The target was a nucleotidyltransferase family protein from Bacillaceae. Its binding site spanned helices, strands and loops, with a mix of aromatic and charged side chains, and the binder was a 118-residue nanobody (VHH). All structures and binding outcomes here were computed, not measured.

Target sequence: MINYEKQLKEMLEQNEEIIHLLSCLSDLDLPFDYYVAAGCVANTVWNQLSGNAIDYGISDIDLVYYDKGNQLSEREFQQILSSMIKSFPYQLDIKNQANVHFWYEEKFGFAIPAYTSINEAIASWPTTATAVGVKMEKNDKMTMYAPYHLDDLFNMRIVPNKVIVTKEIYEYKARKWKAKWPNLVVYDW

Starting nanobody: QVQLVESGGGMVQPGGSLRLSCAASGFTFSNYDMSWVRRAPGKGPEWVSTIDPGSEIINYADSVKGRFTISRDNAKNTLYLQMNSLKPEDTALYYCAALSDFTVDAHWGQGTQVTVSS

Backbone model:
């Protein structure tokens, strides 16, 4: 019986910097939903499956949250975490998913529906394999949200998630990721 | 604070050339995929080109292939678009974007106007 959630937890625990971030986030008692997501997860799994160094190609950590009231700005969130974690080797890319529809309308001139939750935001990400978020609970239990499960991630399958991403952007990402992890199997649009 | 500032737009005659620049600050530019996206009057956004951190994976929209060249200088935190053989249909507001690798999120500039007319 394959337990991909257990395997993901064990793989993530090998990166002390990521675990430290997750622990710091759990200590903040944040009043909104959040996850450390996407690239942190994909890089961790695919590096290990490919025999690469654990941090190969990791430069940014995606931190997504859902704060409809805008009680904590992305800049303020960054400042809090920077005060708690000295010498963090990765850049945090912090995004309030409650605000994605505002910048979309501003730049592209048409409305999209606002996300109603952090889970809806994650479910819209470009591929099924990478639509994954993790967080640590105060009891050191790791909570995972993977609306398309972990099978594509662990079997190195790149499958388009046709919610927001375009064919052109999907094909670019797939080509870039295939060059980084040659064993990925890219599915057609 | 993430900032992307485009420059180099202007008016040019058909067949002319322009070079756009995008100066980046507030993030590690050398780690990001960078794109140019344009929006013509009365139209939705159109992806133009994307370049990876190492300048090894480069894609162009068919409408600009062979005429436009995307490049980057990671030491100067600057993205470029060399536009040659410009046509009236290239008239648009051109945006620089830093793409999230794994989400749908991006950082955007305010854009620079390119106008191709006699």
């Amino acid at each position: 019986m394959i337990n991909y959630e257990k395997q993901l937890k064990e793989m993530l625990e090998q990166n002390e910097e990521i675990i430290h971030l997750l622990s710091c986030l759990s200590d903040l008692d944040l009043p909104f939903d959040y996850y450390v997501a996407a690239g942190c997860v994909a890089n961790t799994v695919w590096n290990q499956l490919s025999g690469n160094a654990i941090d190969y190609g990791i430069s940014d950590i995606d931190l997504v949250y859902y704060d409809k009231g805008n009680q904590l700005s992305e800049r303020e969130f960054q400042q809090i975490l920077s005060s708690m974690i000295k010498s963090f080797p990765y850049q945090l890319d912090i995004k309030n998913q409650a605000n994605v529809h505002f910048w979309y309308e501003e730049k592209f001139g048409f409305a999209i529906p606002a996300y109603t939750s952090i889970n809806e935001a994650i479910a819209s990400w470009p591929t099924t394999a990478t639509a994954v978020g993790v967080k640590m609970e105060k009891n050191d239990k790791m909570t995972m949200y993977a609306p398309y499960h972990l099978d594509d991630l662990f079997n190195m399958r790149i499958v388009p998630n046709k919610v927001i991403v375009t064919k052109e952007i999907y094909e670019y990402k797939a080509r870039k990721w295939k060059a980084k992890w040659p064993n990925l199997v890219v599915y057609d649009w | 604070q993430v900032q992307l500032v485009e420059s180099g737009g202007g008016m040019v005659q058909p067949g002319g050339s322009l070079r756009l620049s995008c100066a980046a600050s507030g993030f590690t530019f050398s780690n990001y995929d960078m794109s140019w996206v344009r929006r013509a009057p009365g139209k939705g956004p159109e992806w133009v080109s994307t370049i990876d951190p190492g300048s090894e994976i480069i894609n162009y929209a068919d409408s600009v292939k062979g005429r436009f060249t995307i490049s980057r200088d990671n030491a100067k935190n600057t993205l470029y678009l060399q536009m040659n053989s410009l046509k009236p249909e290239d008239t648009a507001l051109y945006y620089c974007a830093a793409l999230s690798d794994f989400t749908v999120d991006a950082h955007w500039g305010q854009g620079t106007q390119v106008t191709v007319s006699s």

Numbering is sequential along each chain, without an antibody scheme. Every edit was made in the nanobody, on the best design so far, which I'll call the working design.

The first variant was Y to H at position 32 in CDR1, where the tyrosine only grazed target D60, Q91 and D93. Predicted affinity stayed about the same, so the edit was not kept. The histidine hydrogen bonded to D60, but binder I58 and N59 lost contacts with target R175 and Y172, which may have cancelled any gain.

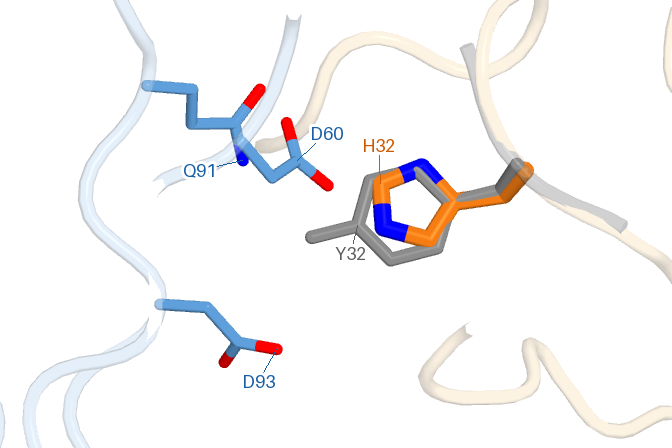
Y to H at position 32 near target D60, Q91 and D93, with the old side chain gray, the new one orange and target residues blue. These views use one predicted model apiece and draw its polar contacts as dashes; the text counts only contacts that most of the models share.

Next came N to T at position 31 and D to Y at position 33. N31 brushed target S59 and D60, while D33 lay against target Y172 and K176, hydrogen bonding to the former and forming a salt bridge with the latter. The pair greatly weakened predicted binding. The model could not place this variant reliably, so there were no new contacts to explain the drop.

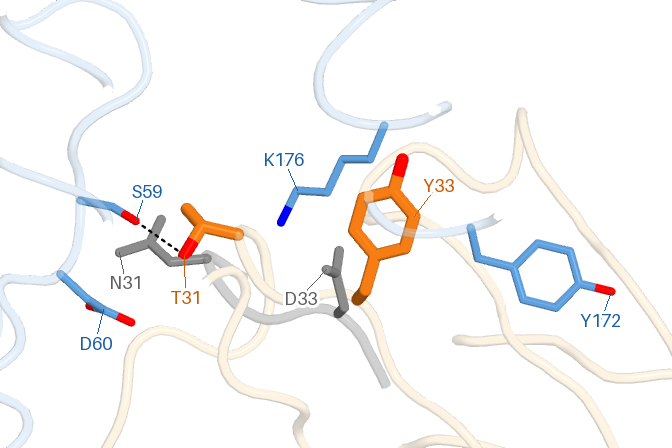
N to T at position 31 and D to Y at position 33, with target S59, D60, Y172 and K176.

T to S at position 50 in CDR2 was paired with V to N at position 104 in CDR3. T50 rested on target Y172, and V104 on target W125, P126 and I164. Versus the working design, this variant was predicted to bind far better, and both edits were carried forward. S50 still met Y172, and N104 stayed against W125 and I164 while hydrogen bonding to the side chain and backbone of target S124. Binder R39 also reached target F108. Satisfying S124, which valine's side chain cannot do, was a plausible benefit, but neither edit was tested alone.

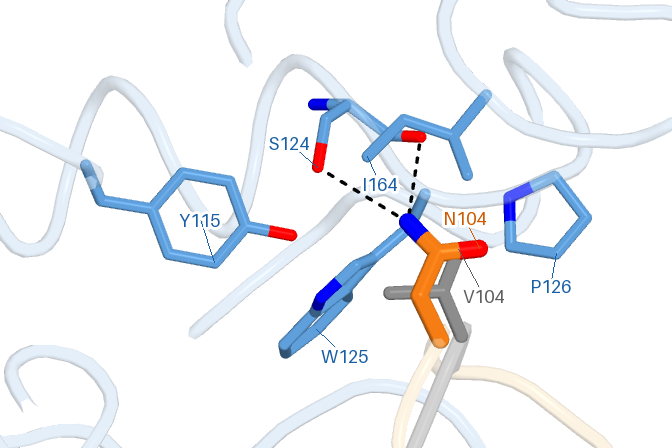
V to N at position 104, with target Y115, S124, W125, P126 and I164.

D to L at position 105 replaced a CDR3 aspartate that leaned on target K95 and hydrogen bonded to target Q97. In the model, this variant seemed to bind much less strongly than the working design. Leucine kept the K95 contact but lost the bond, and binder Y32 lost its hold on target D60. A greasy side chain probably suited these polar neighbours poorly.

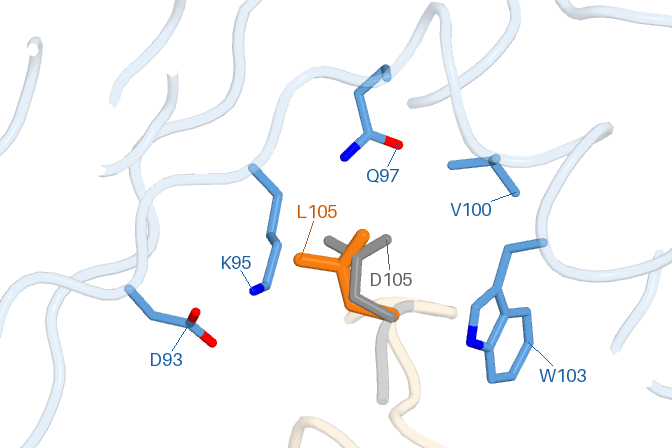
D to L at position 105, with target K95, Q97 and nearby residues.

Another variant combined N to R at position 59 in CDR2 with S to G at position 100 in CDR3. N59 touched target Y172 and hydrogen bonded to target R175, and the S100 backbone bonded to target K173. The pair appeared highly detrimental to predicted binding. R59 kept Y172 and formed a salt bridge with target E171, but put its positive charge near R175, which lost its bond to the binder I58 backbone. G100 retained the K173 bond. Charge repulsion, a floppier loop from glycine, or both could have been responsible.

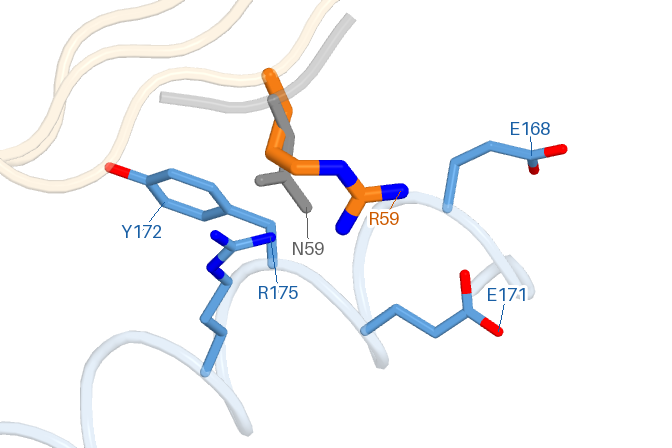
N to R at position 59, with target E168, E171, Y172 and R175.

N to S at position 104 shortened the residue that bonded to target S124 and lay against W125 and I164. The model said this left the interface about as strong, so N104 stayed. Serine kept the S124 backbone bond and the I164 contact, suggesting that a small polar residue could do most of the job.

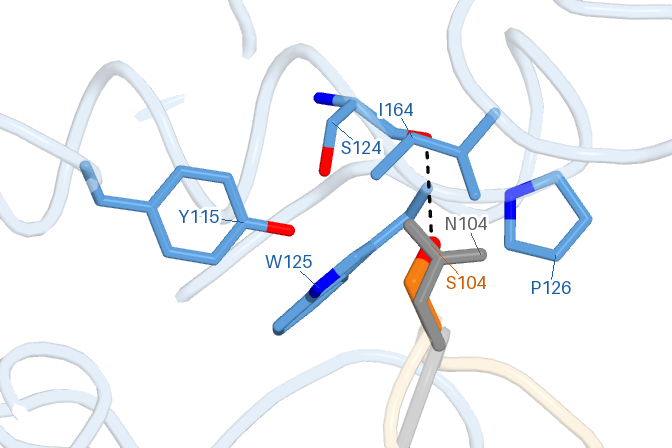
N to S at position 104, with target S124, W125, I164 and their neighbours.

I to A at position 58 came with N to D at position 104. The I58 backbone had bonded to target R175, and N104 to both the side chain and backbone of target S124. Predicted affinity fell sharply. A58 had no lasting contact, and binder D33 lost its bond to target Y172. D104 bonded to the target Y115 and S124 side chains but not the S124 backbone, perhaps because aspartate lacks asparagine's hydrogen bond donor. Either edit could have caused the loss.

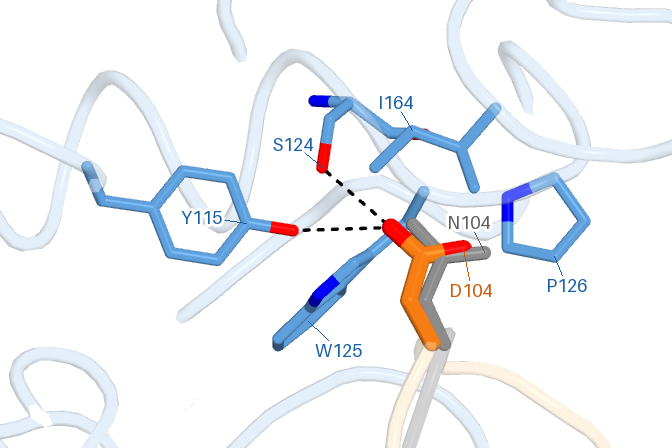
N to D at position 104, with target Y115, S124, W125 and I164.

S to T at position 50 was then tried with N to Q at position 104, enlarging the residues on target Y172 and S124 respectively. Together they weakened computed binding considerably. The contacts explained little: T50 still touched Y172, and Q104 kept target W125, I164 and the S124 backbone bond, losing only the bond to that serine's side chain. The extra bulk may have fitted poorly at either spot.

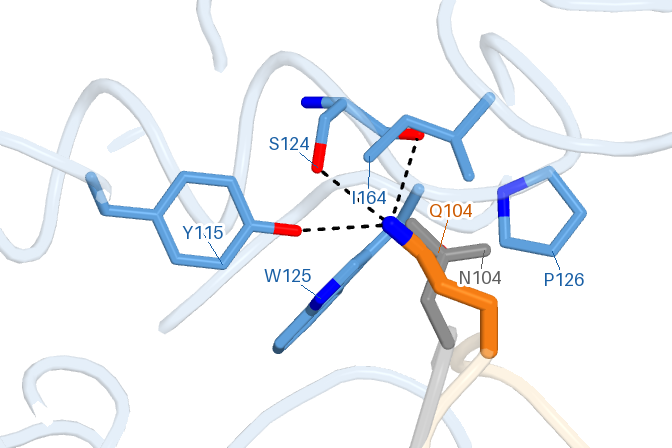
N to Q at position 104, with target S124, W125, P126 and I164.

S to R at position 50 and N to T at position 59 changed CDR2 residues that both lay on target Y172, with N59 also bonding to target R175. Compared with the working design, the variant was predicted to bind far worse. R50 stayed on Y172 and formed a salt bridge with target E168, but T59 merely skimmed E168. Binder W47 came off target E168 and I169, and the I58 bond to R175 disappeared. The new salt bridge apparently could not pay for the disruption along this helix.

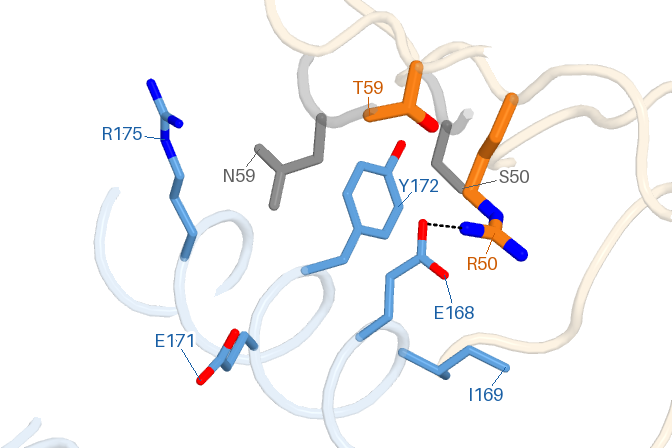
S to R at position 50 and N to T at position 59, with target E168, I169, Y172 and R175.

S to T at position 50 was also paired with A to F at position 106 in CDR3. S50 touched target Y172, whereas A106 had no consistent partner. This variant seemed, by prediction, to bind much less strongly than the working design. T50 kept Y172 and F106 reached target Y104, but framework residues R39 and Y95 lost contacts with target F108 and K107. The ring may have displaced the framework, although both variants that restored T50 fared badly, so threonine was also a suspect.

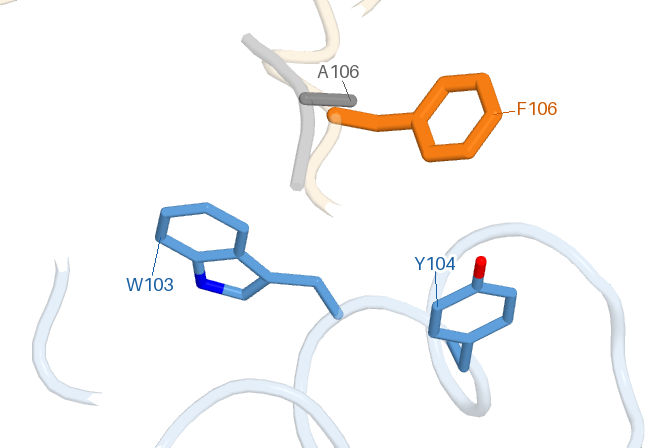
A to F at position 106, with target W103 and Y104.

D to Y at position 33 was tested alone, replacing the aspartate that engaged target Y172 and K176. The edit appeared very detrimental to modelled binding. Tyrosine hydrogen bonded to target E168 and lay against I169 and Y172, and binder T28 gained contacts while N31, Y32 and R39 lost some. The K176 salt bridge was gone, and that charge pairing was probably worth more than the added contacts.

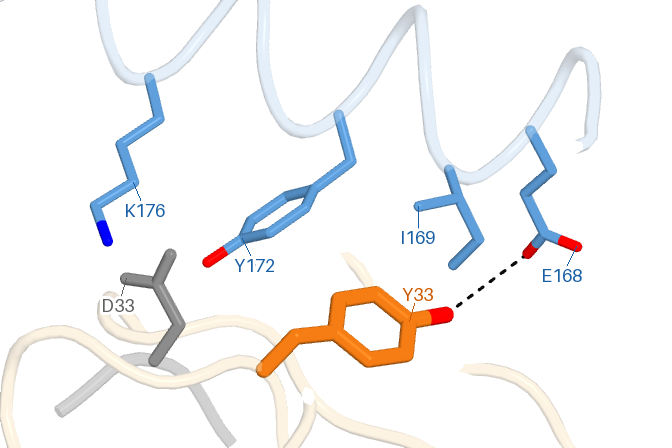
D to Y at position 33, with target E168, I169, Y172 and K176.

D to R at position 101 was combined with A to L at position 106. D101 had a salt bridge to target K176 and a backbone bond to target K173, and A106 had no regular contact. According to the model, the pair weakened the interface severely. R101 kept the backbone bond but turned to target D60 and G57, while L106 hardly reached target K95 and W103. Losing an acidic partner for K176 was again a likely cost, though leucine's share was unknown.

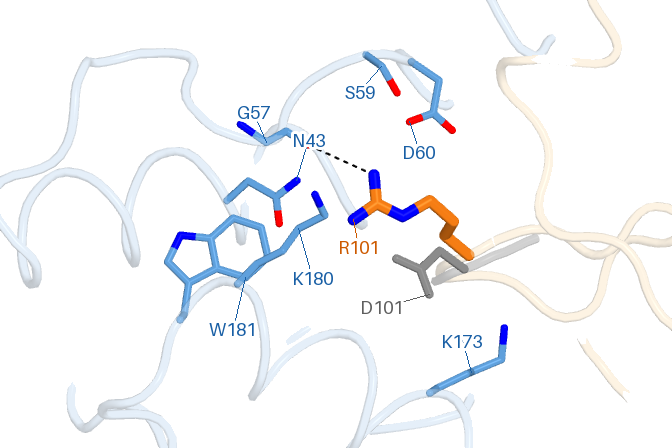
D to R at position 101, with target G57, D60, K173 and surrounding residues.

N to F at position 104 put an aromatic ring in place of the amide bonded to target S124. Against the working design, it was expected to bind far worse. Phenylalanine spread over target S124, W125, P126, I164 and V165 without hydrogen bonding, and binder D33 and I58 lost their bonds to target Y172 and R175. Broader packing seemed a poor substitute for a compact polar fit.

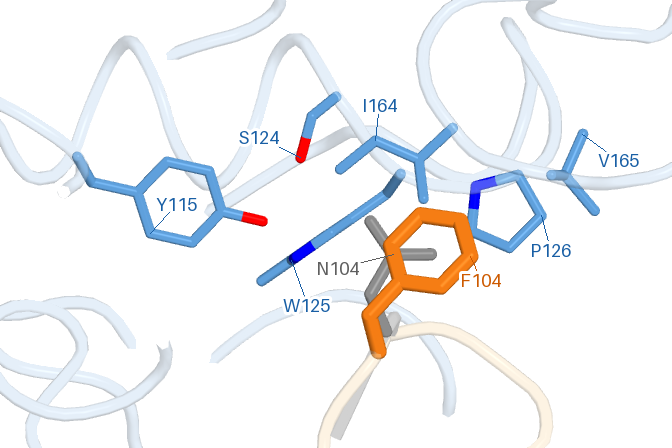
N to F at position 104, with target S124, W125, P126, I164 and V165.

F to K at position 102 changed a CDR3 residue nestled among target A38, G39, A42, T130 and W177. In the prediction it seemed to bind more strongly, and it became the working design. Lysine kept all those partners, added target W46 and hydrogen bonded to target N43, although binder N31 and Y32 lost contacts with target S59 and D60. Its long hydrocarbon stem probably stood in for the ring while its amine reached a polar partner.

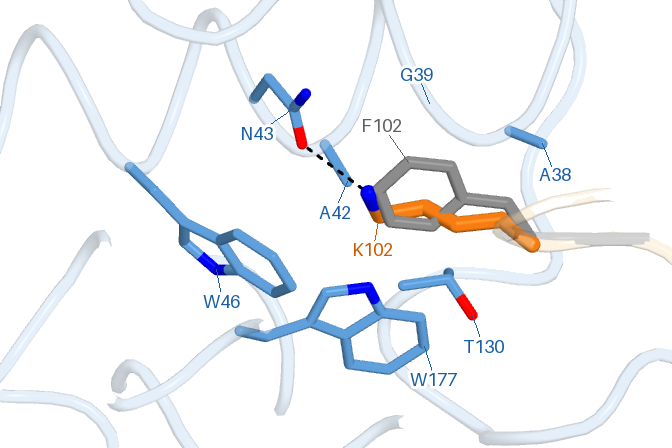
F to K at position 102, with target A38, G39, A42, N43, W46, T130 and W177.

Y to S at position 32 came with N to D at position 59. Y32 by now only brushed target D60 and D93, and N59 still met target Y172 and R175. The edits appeared largely inconsequential for predicted binding and were not kept. S32 had no stable contact, while D59 stayed on Y172 and formed a salt bridge with R175. Both may have been tolerated, or a gain at one may have masked a loss at the other.

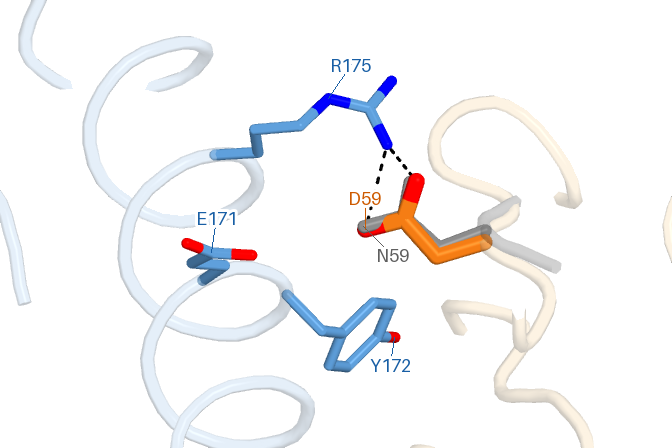
N to D at position 59, with target E171, Y172 and R175.

N to H at position 31 was paired with S to K at position 100. N31 hydrogen bonded to target D60, and S100 held target K173 through its own backbone. The model said the pair strengthened the interface, and both edits were kept. H31 retained the D60 bond and settled against D60 and target Q91. K100 preserved the backbone bond and formed salt bridges with target D60, D62 and D93. Matching that acidic cluster with a positive charge was the likeliest reason, though histidine's contribution could not be separated.

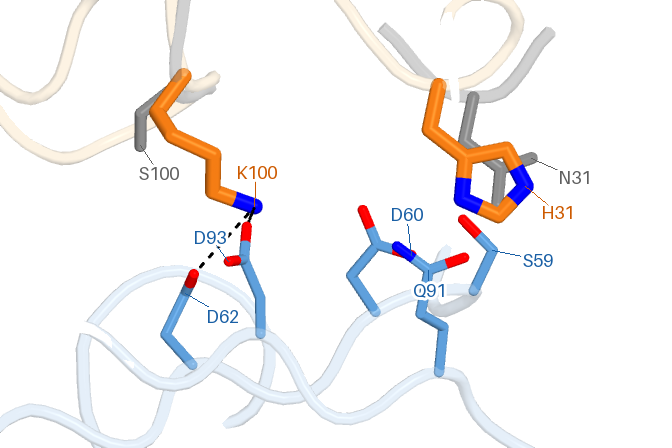
N to H at position 31 and S to K at position 100, with target S59, D60, D62, Q91 and D93.

That variant was the best overall. It differed from the start by H31, S50, K100, K102 and N104, had a confidently modelled interface, and was predicted to bind far better than the starting nanobody.

Final nanobody: QVQLVESGGGMVQPGGSLRLSCAASGFTFSHYDMSWVRRAPGKGPEWVSSIDPGSEIINYADSVKGRFTISRDNAKNTLYLQMNSLKPEDTALYYCAALKDKTNDAHWGQGTQVTVSS

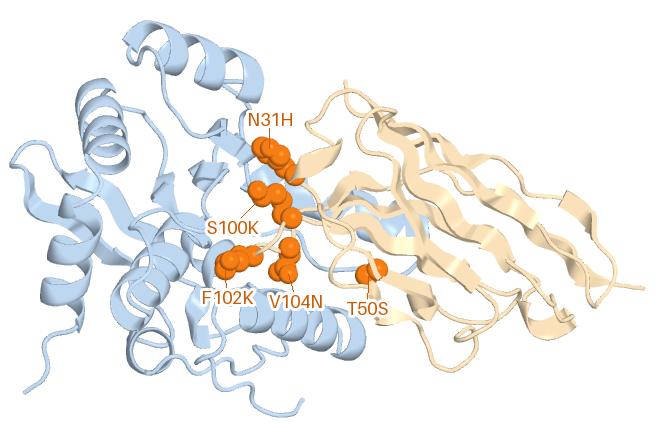
The whole final complex, with the target pale blue, the binder pale orange and side chains that differ from the start as orange spheres.

For this target, the predictions favored a CDR3 matched to its polar surroundings: lysine at 100 facing target D60, D62 and D93, aspartate at 101 for target K176, a long chain with a polar tip at 102 reaching target N43, asparagine or serine at 104 beside target S124, and aspartate at 105 by target K95 and Q97. Elsewhere on the binder they favored H31 alongside K100, an acidic D33, a small S50 alongside N104, and asparagine or possibly aspartate at 59 near target R175, with the framework resting on target K107 and F108. They disfavored variants that removed an acidic partner of target K176, put arginine at binder positions 50 or 59, or placed large hydrophobic side chains at 104 to 106, though the evidence at 50, 59, 101 and 106 came only from paired edits.